Designing a minibinder against an Arf-GAP protein

The target is Arf-GAP with coiled-coil, ANK repeat and PH domain-containing protein.

Target sequence: MTVKLDFEECLKDSPRFRAEIELVQTDVSELETRLEKLVKQCQAMLEAGRVYCQTSKSFVNGLRDLGHHCSGDKTMEECLDKFSLKLSIILEAQGEVIETTQKSVKTKLQNFVKESVRCFFI

Starting binder sequence: MSDERELERLIRRLRRQFRRQDRLHRDLLDELRREKRRRGNGRSIGIVIGLIIILRVERMFAKMFQIMLIAILKLLVRFFRAFRRFRRR

This is the structural model for those sequences.
């Protein structure tokens, strides 16, 4: 352990040692870039899921509104209202899950990538 | 370590929430099937059949997303473990 520090200081003054360190740092930086891209792709998938939930809720509300204007069957209007309410509750719950995952996984995945890349280099 | 355990905890929480969503989907589908039986060949049966199709399609998308999300999180945990073991060598 302690002997490593003395050895490393002698090697650090070598032009070839500095060049080799730069090559390793370049490889680590490329790995970090690829892992950061994967995180961005995961975030994009989650955002698409969130948008799906929101647009689906808007569609369901539109279906209910159309049903109220077009149906002459009161029992059918009640069925549409119940369907719209219950499906909206399901979509809202799914949207909340996605939002929670976006907050938690984004931060944790980014920290994991930085920690793993840093520990690999050291 | 802490991040890996937090991801596993998140996976367990998501599975519980997905089971609740599955029950809500199933209950709503059962309700629509009862409405279909009540109407038989009556007026507006086509609307009830349409609602059943919409719900089944929506459930399919929800299930695909649930499976995809759990699979991605599990792969990240496994990748984390494998990278840590490689580093120790």
């Amino acid at each position: 352990m302690t002997v490593k520090l003395d050895f490393e200081e002698c090697l650090k003054d070598s032009p070839r040692f500095r060049a080799e360190i730069e090559l390793v740092q370049t490889d680590v930086s490329e790995l970090e870039t690829r892992l950061e891209k994967l995180v961005k792709q995961c975030q994009a998938m989650l955002e698409a899921g969130r948008v799906y939930c929101q647009t689906s809720k808007s569609f369901v509300n539109g279906l209910r509104d159309l049903g109220h204007h077009c149906s002459g069957d009161k029992t059918m209007e009640e069925c549409l209202d119940k369907f719209s309410l219950k499906l909206s509750i399901i979509l809202e719950a799914q949207g909340e899950v996605i939002e929670t995952t976006q907050k938690s996984v984004k931060t944790k995945l980014q920290n994991f990538v930085k920690e793993s890349v840093r520990c690999f280099f050291i | 370590m802490s991040d890996e355990r937090e991801l596993e905890r998140l996976i367990r929480r998501l599975r519980r929430q997905f089971r609740r969503q599955d029950r809500l989907h199933r209950d709503l589908l059962d309700e629509l099937r009862r409405e279909k039986r009540r109407r038989g060949n009556g007026r507006s049966i086509g609307i009830v059949i349409g609602l059943i199709i919409i719900l089944r399609v929506e459930r399919m998308f929800a299930k695909m997303f649930q499976i995809m999300l759990i699979a991605i999180l599990k792969l990240l945990v496994r990748f984390f473990r494998a990278f840590r073991r490689f580093r120790r060598r």

All structures and outcomes here are computed predictions, and none has been tested by experiment.

1. What do D3Y in the binder's first helix and I54W and F80V in its second do to the starting design? Prediction: Computed binding goes down. Y3 gains a hydrogen bond to target E115, W54 reaches target F59, V60 and L87, and V80 still meets target F112. Binder E6 loses its salt bridge to target K108, which may offset the gains. The starting design remains the current lead.

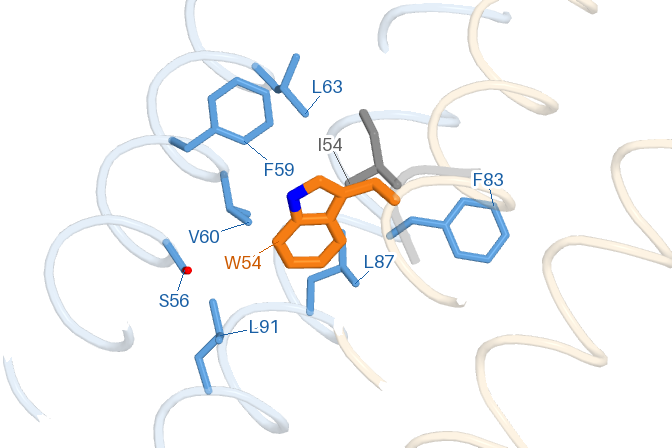
Binder mutation I54W near target F59, V60 and L87, with the old side chain gray, the new one orange and target residues blue. Throughout, dashed lines are the polar contacts of just the one model drawn; the text counts only contacts that most of the models share.

2. How does the binder fare with L28W in the first helix and S44V and F80S in the second? Prediction: Computed binding drops sharply. L28 lies against target F83, K86 and L87, whereas the bulkier tryptophan meets K86, I89 and I90. V44 adds target T75, and S80 still touches target F112. Leaving one hydrophobic patch and offering another only a small polar serine may both cost something.

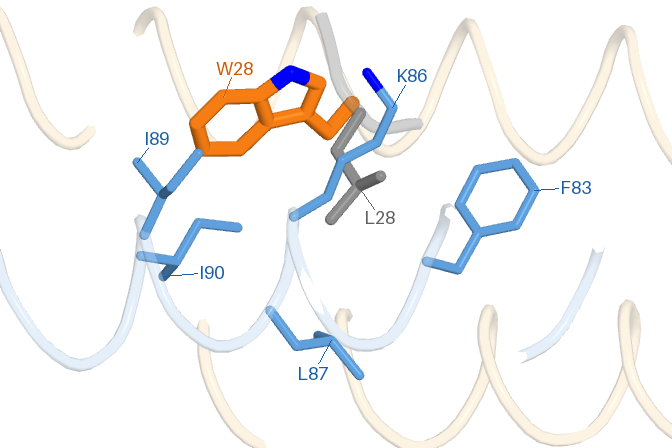
Binder mutation L28W near target F83, K86, L87, I89 and I90.

3. What follows from L51G, E58D and L73N, all in the second helix? Prediction: The design is far less likely to bind, by the model. Glycine gives up the leucine's hold on target L80 and F83 and may loosen the helix. D58 trades contact with target L87 and L91 for a hydrogen bond to target Y52. Position 73 only grazes the target either way.

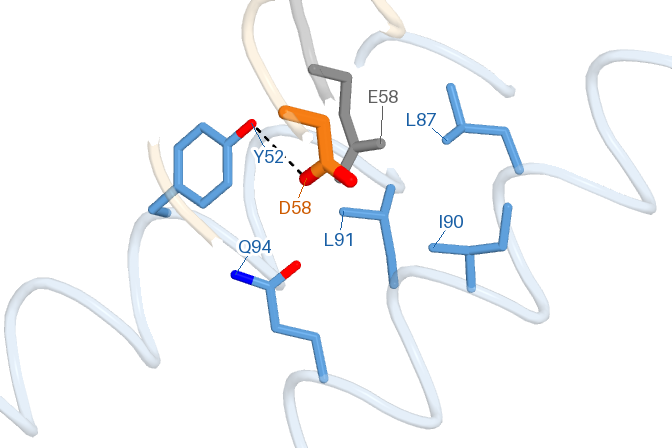
Binder mutation E58D near target Y52, L87 and L91.

4. Do E6Q, Q21Y and E35I improve the first helix? Prediction: They are predicted to be damaging. Q6 replaces the salt bridge to target K108 with a hydrogen bond. Y21 spreads from target Q94 onto A93 and V97, and I35 only brushes target C79. The design also sheds negative charge from an already strongly positive binder, a possible cost.

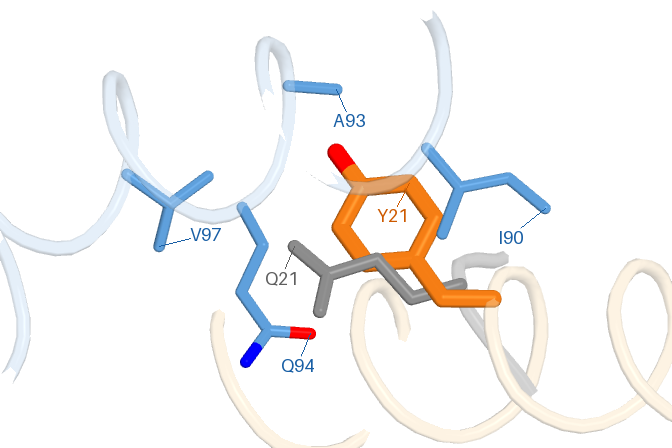
Binder mutation Q21Y near target A93, Q94 and V97.

5. What about L32M in the first helix, with L51S and F61L in the second? Prediction: Computed binding falls. M32 adds target C79 to its contact with F83, but the short S51 no longer reaches target L80. L61 keeps target Y52 while giving up an aromatic ring, which may make a poorer partner for tyrosine.

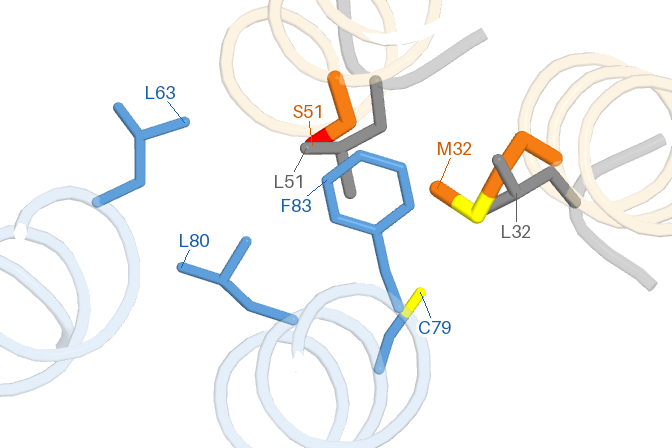
Binder mutations L51S and L32M near target C79, L80 and F83.

6. How does the second helix take S44R, G46P and E58F? Prediction: The combination is predicted to be advantageous. Where glutamate met target L87 and L91, F58 also reaches Y52, S56, F59 and V60. A ring filling this largely hydrophobic pocket is the likeliest explanation, though it is not tested alone. R44 keeps target M76, and position 46 stays off the interface. This design becomes the current lead, carrying all three mutations forward.

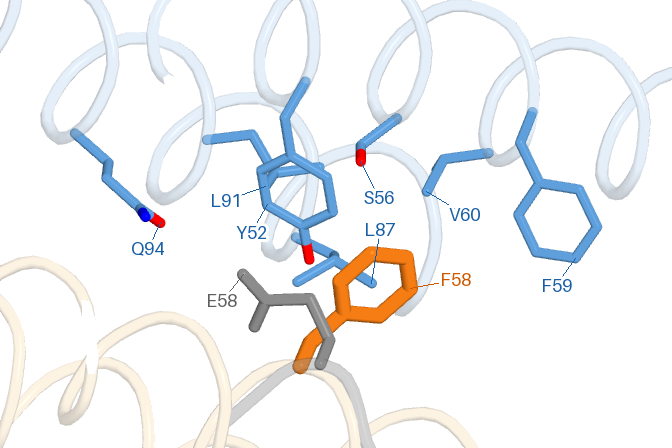
Binder mutation E58F among target Y52, S56, F59, V60, L87 and L91.

7. What happens with Q21I in the first helix and L76M and F80V in the second? Prediction: They are predicted to be tolerated, with little change. I21 adds target A93 beside Q94, and M76 exchanges target V105 for L38 while keeping L109. V80 holds target F112 but lets go of K108 and N111. Gains and losses may cancel, and the current lead stays.

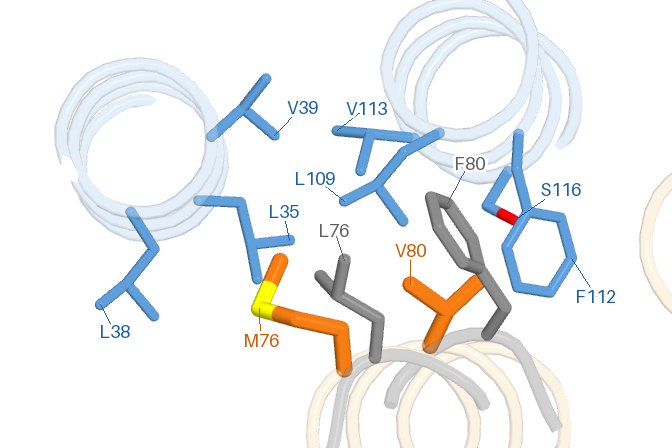
Binder mutations L76M and F80V near target L38, L109 and F112, with the old binder laid onto the new pose.

8. Do D3E and F18L in the first helix and R44W in the second help? Prediction: By the model, binding becomes less likely. E3 lacks the aspartate's salt bridge to target K108 and hydrogen bond to N111, and L18 loses the phenylalanine's contact with target V97. W44 adds a hydrogen bond to target D73, apparently too little to compensate.

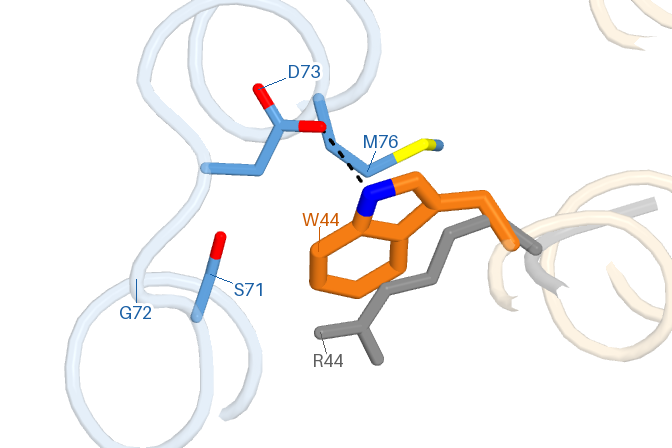
Binder mutation R44W near target D73 and M76.

9. What comes of R39E in the first helix, with I67A and I72F in the second? Prediction: Computed binding goes down steeply. R39 pairs with target D73 and rests on M76, while glutamate does neither and may be repelled by the aspartate. F72 extends from target C42 to L38 and M45. Position 67 has no lasting target contact, so any effect there is probably on the binder's fold.

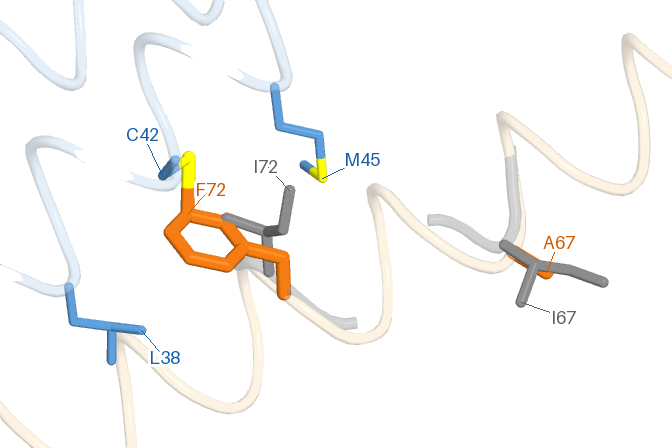
Binder mutations I72F and I67A, with target L38, C42 and M45 drawn and the old binder laid onto the new pose.

10. Can the second helix accommodate I47Y, F61P and I72V? Prediction: The set is predicted to be severely damaging. Y47 keeps target M76, P61 keeps target Y52, and V72 moves from target C42 to M45. These contacts explain little, but a mid-helix proline removes a backbone hydrogen bond and may distort the binding face.

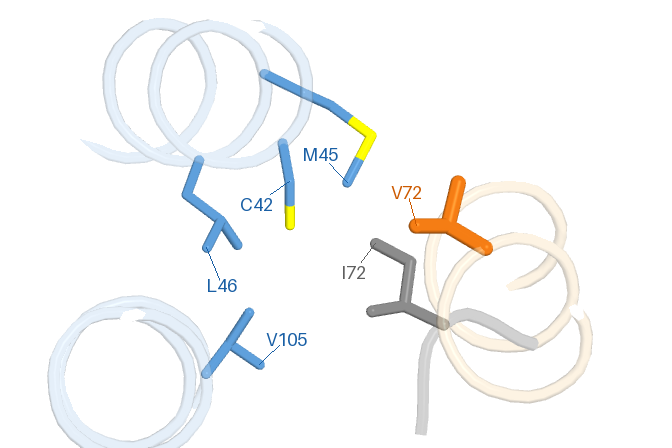
Binder mutation I72V near target C42 and M45.

11. What is the effect of E35I in the first helix and I72F and F80Q in the second? Prediction: Computed binding declines. F72 stays on target C42, but I35 draws away from target C79. The polar Q80 only skims target F112, where phenylalanine lay against K108, N111 and F112, so lost hydrophobic cover may contribute.

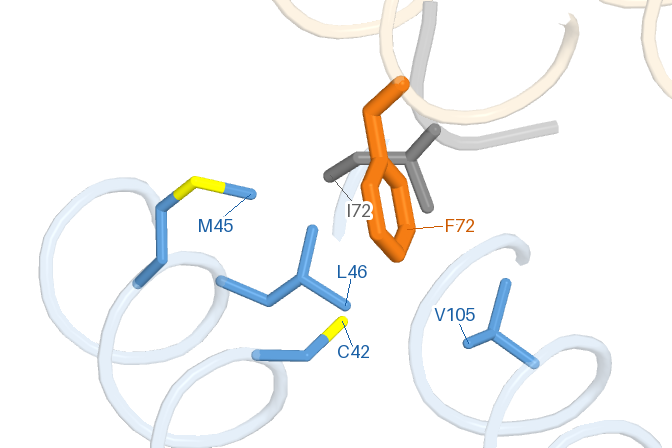
Binder mutation I72F near target C42 and M45.

12. And E35L in the first helix, with L51E and R87E in the second? Prediction: Computed binding holds about steady, and the current lead is kept. L35 loosens contact with target C79, and E87 puts like charge beside target E115 in place of a salt bridge. E51 still lies on target L80 and F83, suggesting that reach matters here more than strict hydrophobicity. Binder R39 also leaves target D73, so these salt bridges look dispensable in this design.

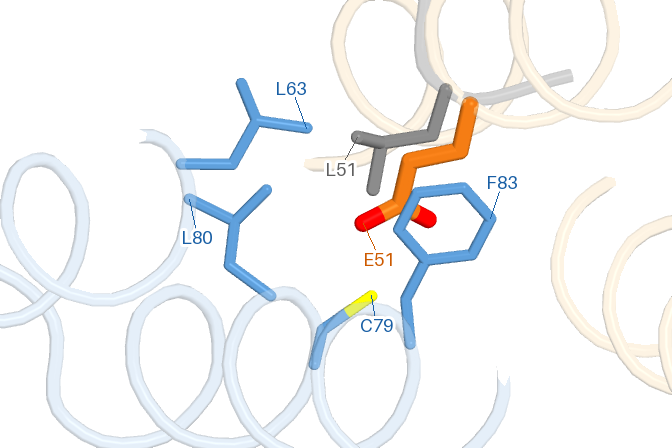
Binder mutation L51E near target L80 and F83.

13. Where do R44E, F58M and F61I take the second helix? Prediction: The design is less likely to bind, by the model. E44 leaves target M76 and sits near the like-charged D73. M58 keeps only target F59 and L87 from the phenylalanine's pocket, and I61 meets target Y52 without a ring. Repulsion and thinner packing are both plausible causes.

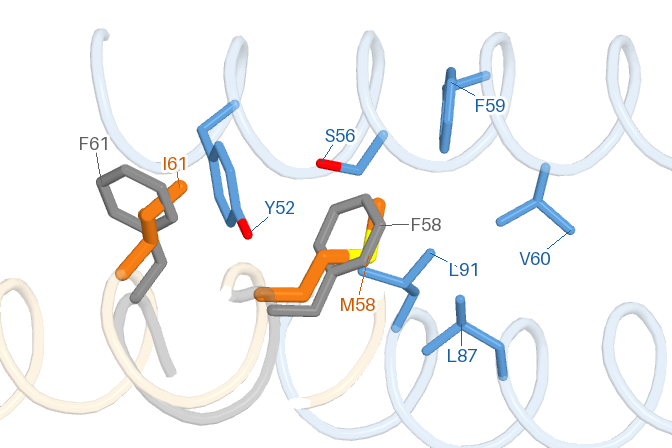
Binder mutations F58M and F61I near target Y52, F59 and L87.

14. Are L7K and Q21H in the first helix and R87A in the second useful? Prediction: Together they are predicted to be damaging. K7 loses the leucine's contact with target K108, perhaps through charge repulsion. H21 moves from target Q94 to A93 and V97, and A87 cannot form the arginine's salt bridge with target E115.

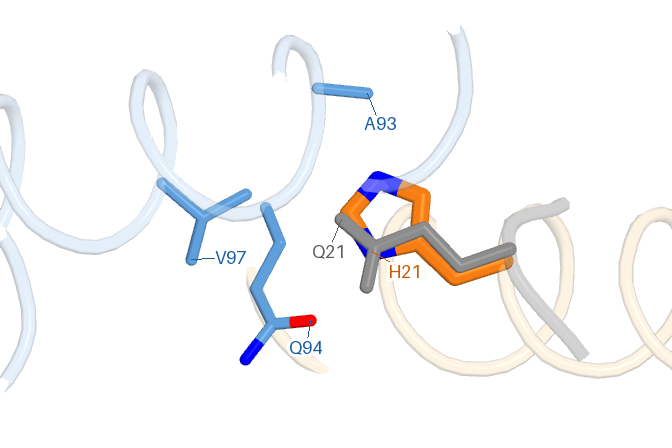
Binder mutation Q21H near target A93, Q94 and V97.

15. What do I54A, F61L and F83N do in the second helix? Prediction: Computed binding plunges. Binder F83 rests on target F112, E115, S116 and C119, and asparagine holds none of them. L61 only grazes target Y52, and position 54 remains marginal. The whole binder shifts, suggesting that the two lost rings help to position it.

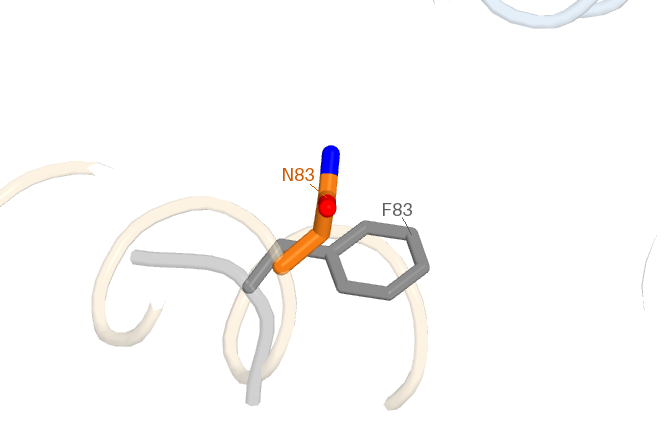
Binder mutation F83N, with the old binder laid onto the new pose and no target residue near enough to draw.

16. How do E6D and Q21D in the first helix combine with F58I in the second? Prediction: Binding is far less likely, by the model, which cannot place the binder reliably. The old residues meet target K108, Q94 and the pocket around L87, respectively, but the new contacts cannot be read. Aspartate's poor helix propensity and the missing ring are possible causes.

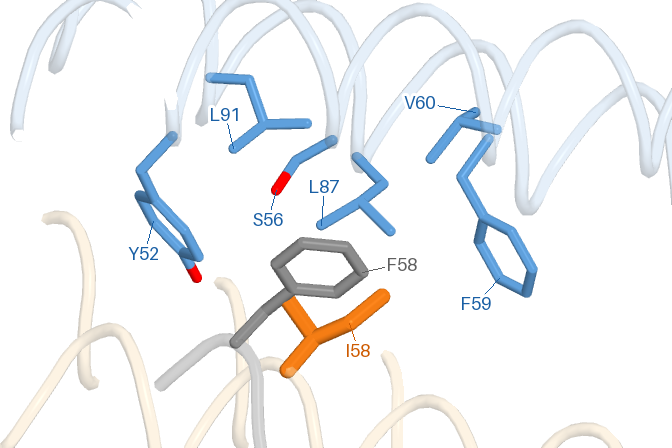
Binder mutation F58I near target Y52, F59, L87 and L91.

17. What if F58I comes with F61H, also in the second helix, and R39L in the first? Prediction: A large loss of computed binding follows. The binder shifts, and I58 retains only target L91 from its pocket. L39 loses target D73 and M76, while H61 stays on target Y52. Both designs with I58 fare badly, hinting that this branched side chain fills the pocket poorly.

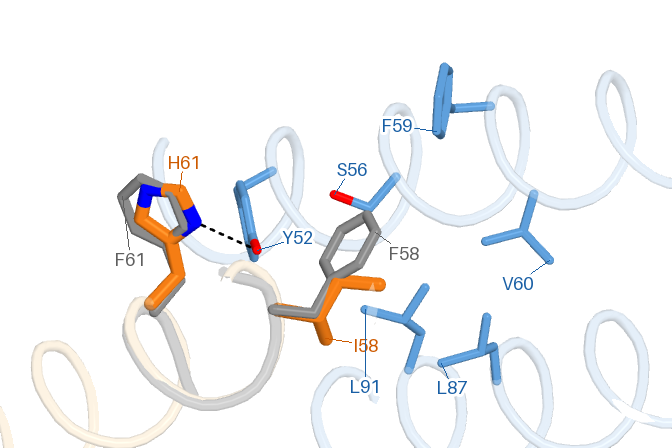
Binder mutations F58I and F61H near target Y52 and L91.

18. What results from Q17M and Q21I in the first helix and F61W in the second? Prediction: Computed binding goes up. M17 adds target E96 beside V97, I21 adds target A93 beside Q94, and W61 offers target Y52 a broader ring. Binder R13 and L14 settle onto target T100, although packing on K108 loosens. More nonpolar surface may explain the gain, but no mutation can be credited alone. This design becomes the current lead.

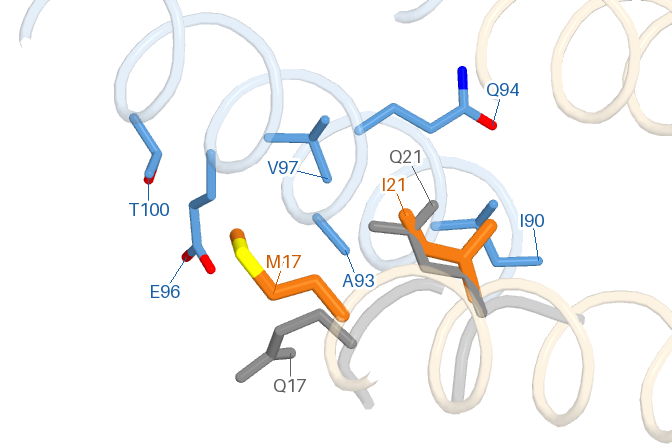
Binder mutations Q21I and Q17M near target A93, Q94, E96 and V97.

The best design carries Q17M, Q21I, S44R, G46P, E58F and F61W. It has a confidently modelled interface and is predicted to be far more likely to bind than the start.

Final binder sequence: MSDERELERLIRRLRRMFRRIDRLHRDLLDELRREKRRRGNGRRIPIVIGLIIILRVFRMWAKMFQIMLIAILKLLVRFFRAFRRFRRR

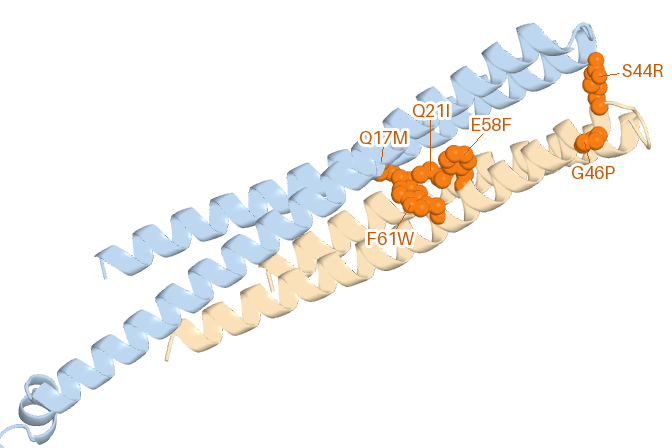
The final complex, with the target pale blue, the binder pale orange and side chains that differ from the start as orange spheres.

The predictions favor a long, mostly hydrophobic binding face. On the binder's second helix, they favor phenylalanine at 58 for the pocket of target Y52, S56, L87 and L91, a large aromatic at 61 against target Y52, and phenylalanine at 83 near target F112. Position 51 appears to need enough length to reach target L80 and F83, and position 80 a hydrophobic side chain. On the first helix, the favored pattern is nonpolar residues at 17, 18 and 21 along target A93 to V97, and leucine at 28 against target F83 and L87.

Salt bridges from binder D3 and E6 to target K108, R39 to D73, and R87 to E115 complement this face, though some can be lost without a net predicted cost. The predictions disfavor designs with smaller side chains at 58, 61 or 83, proline at 61, or acidic residues facing target D73. Because mutations always come in groups, each of these preferences is an inference.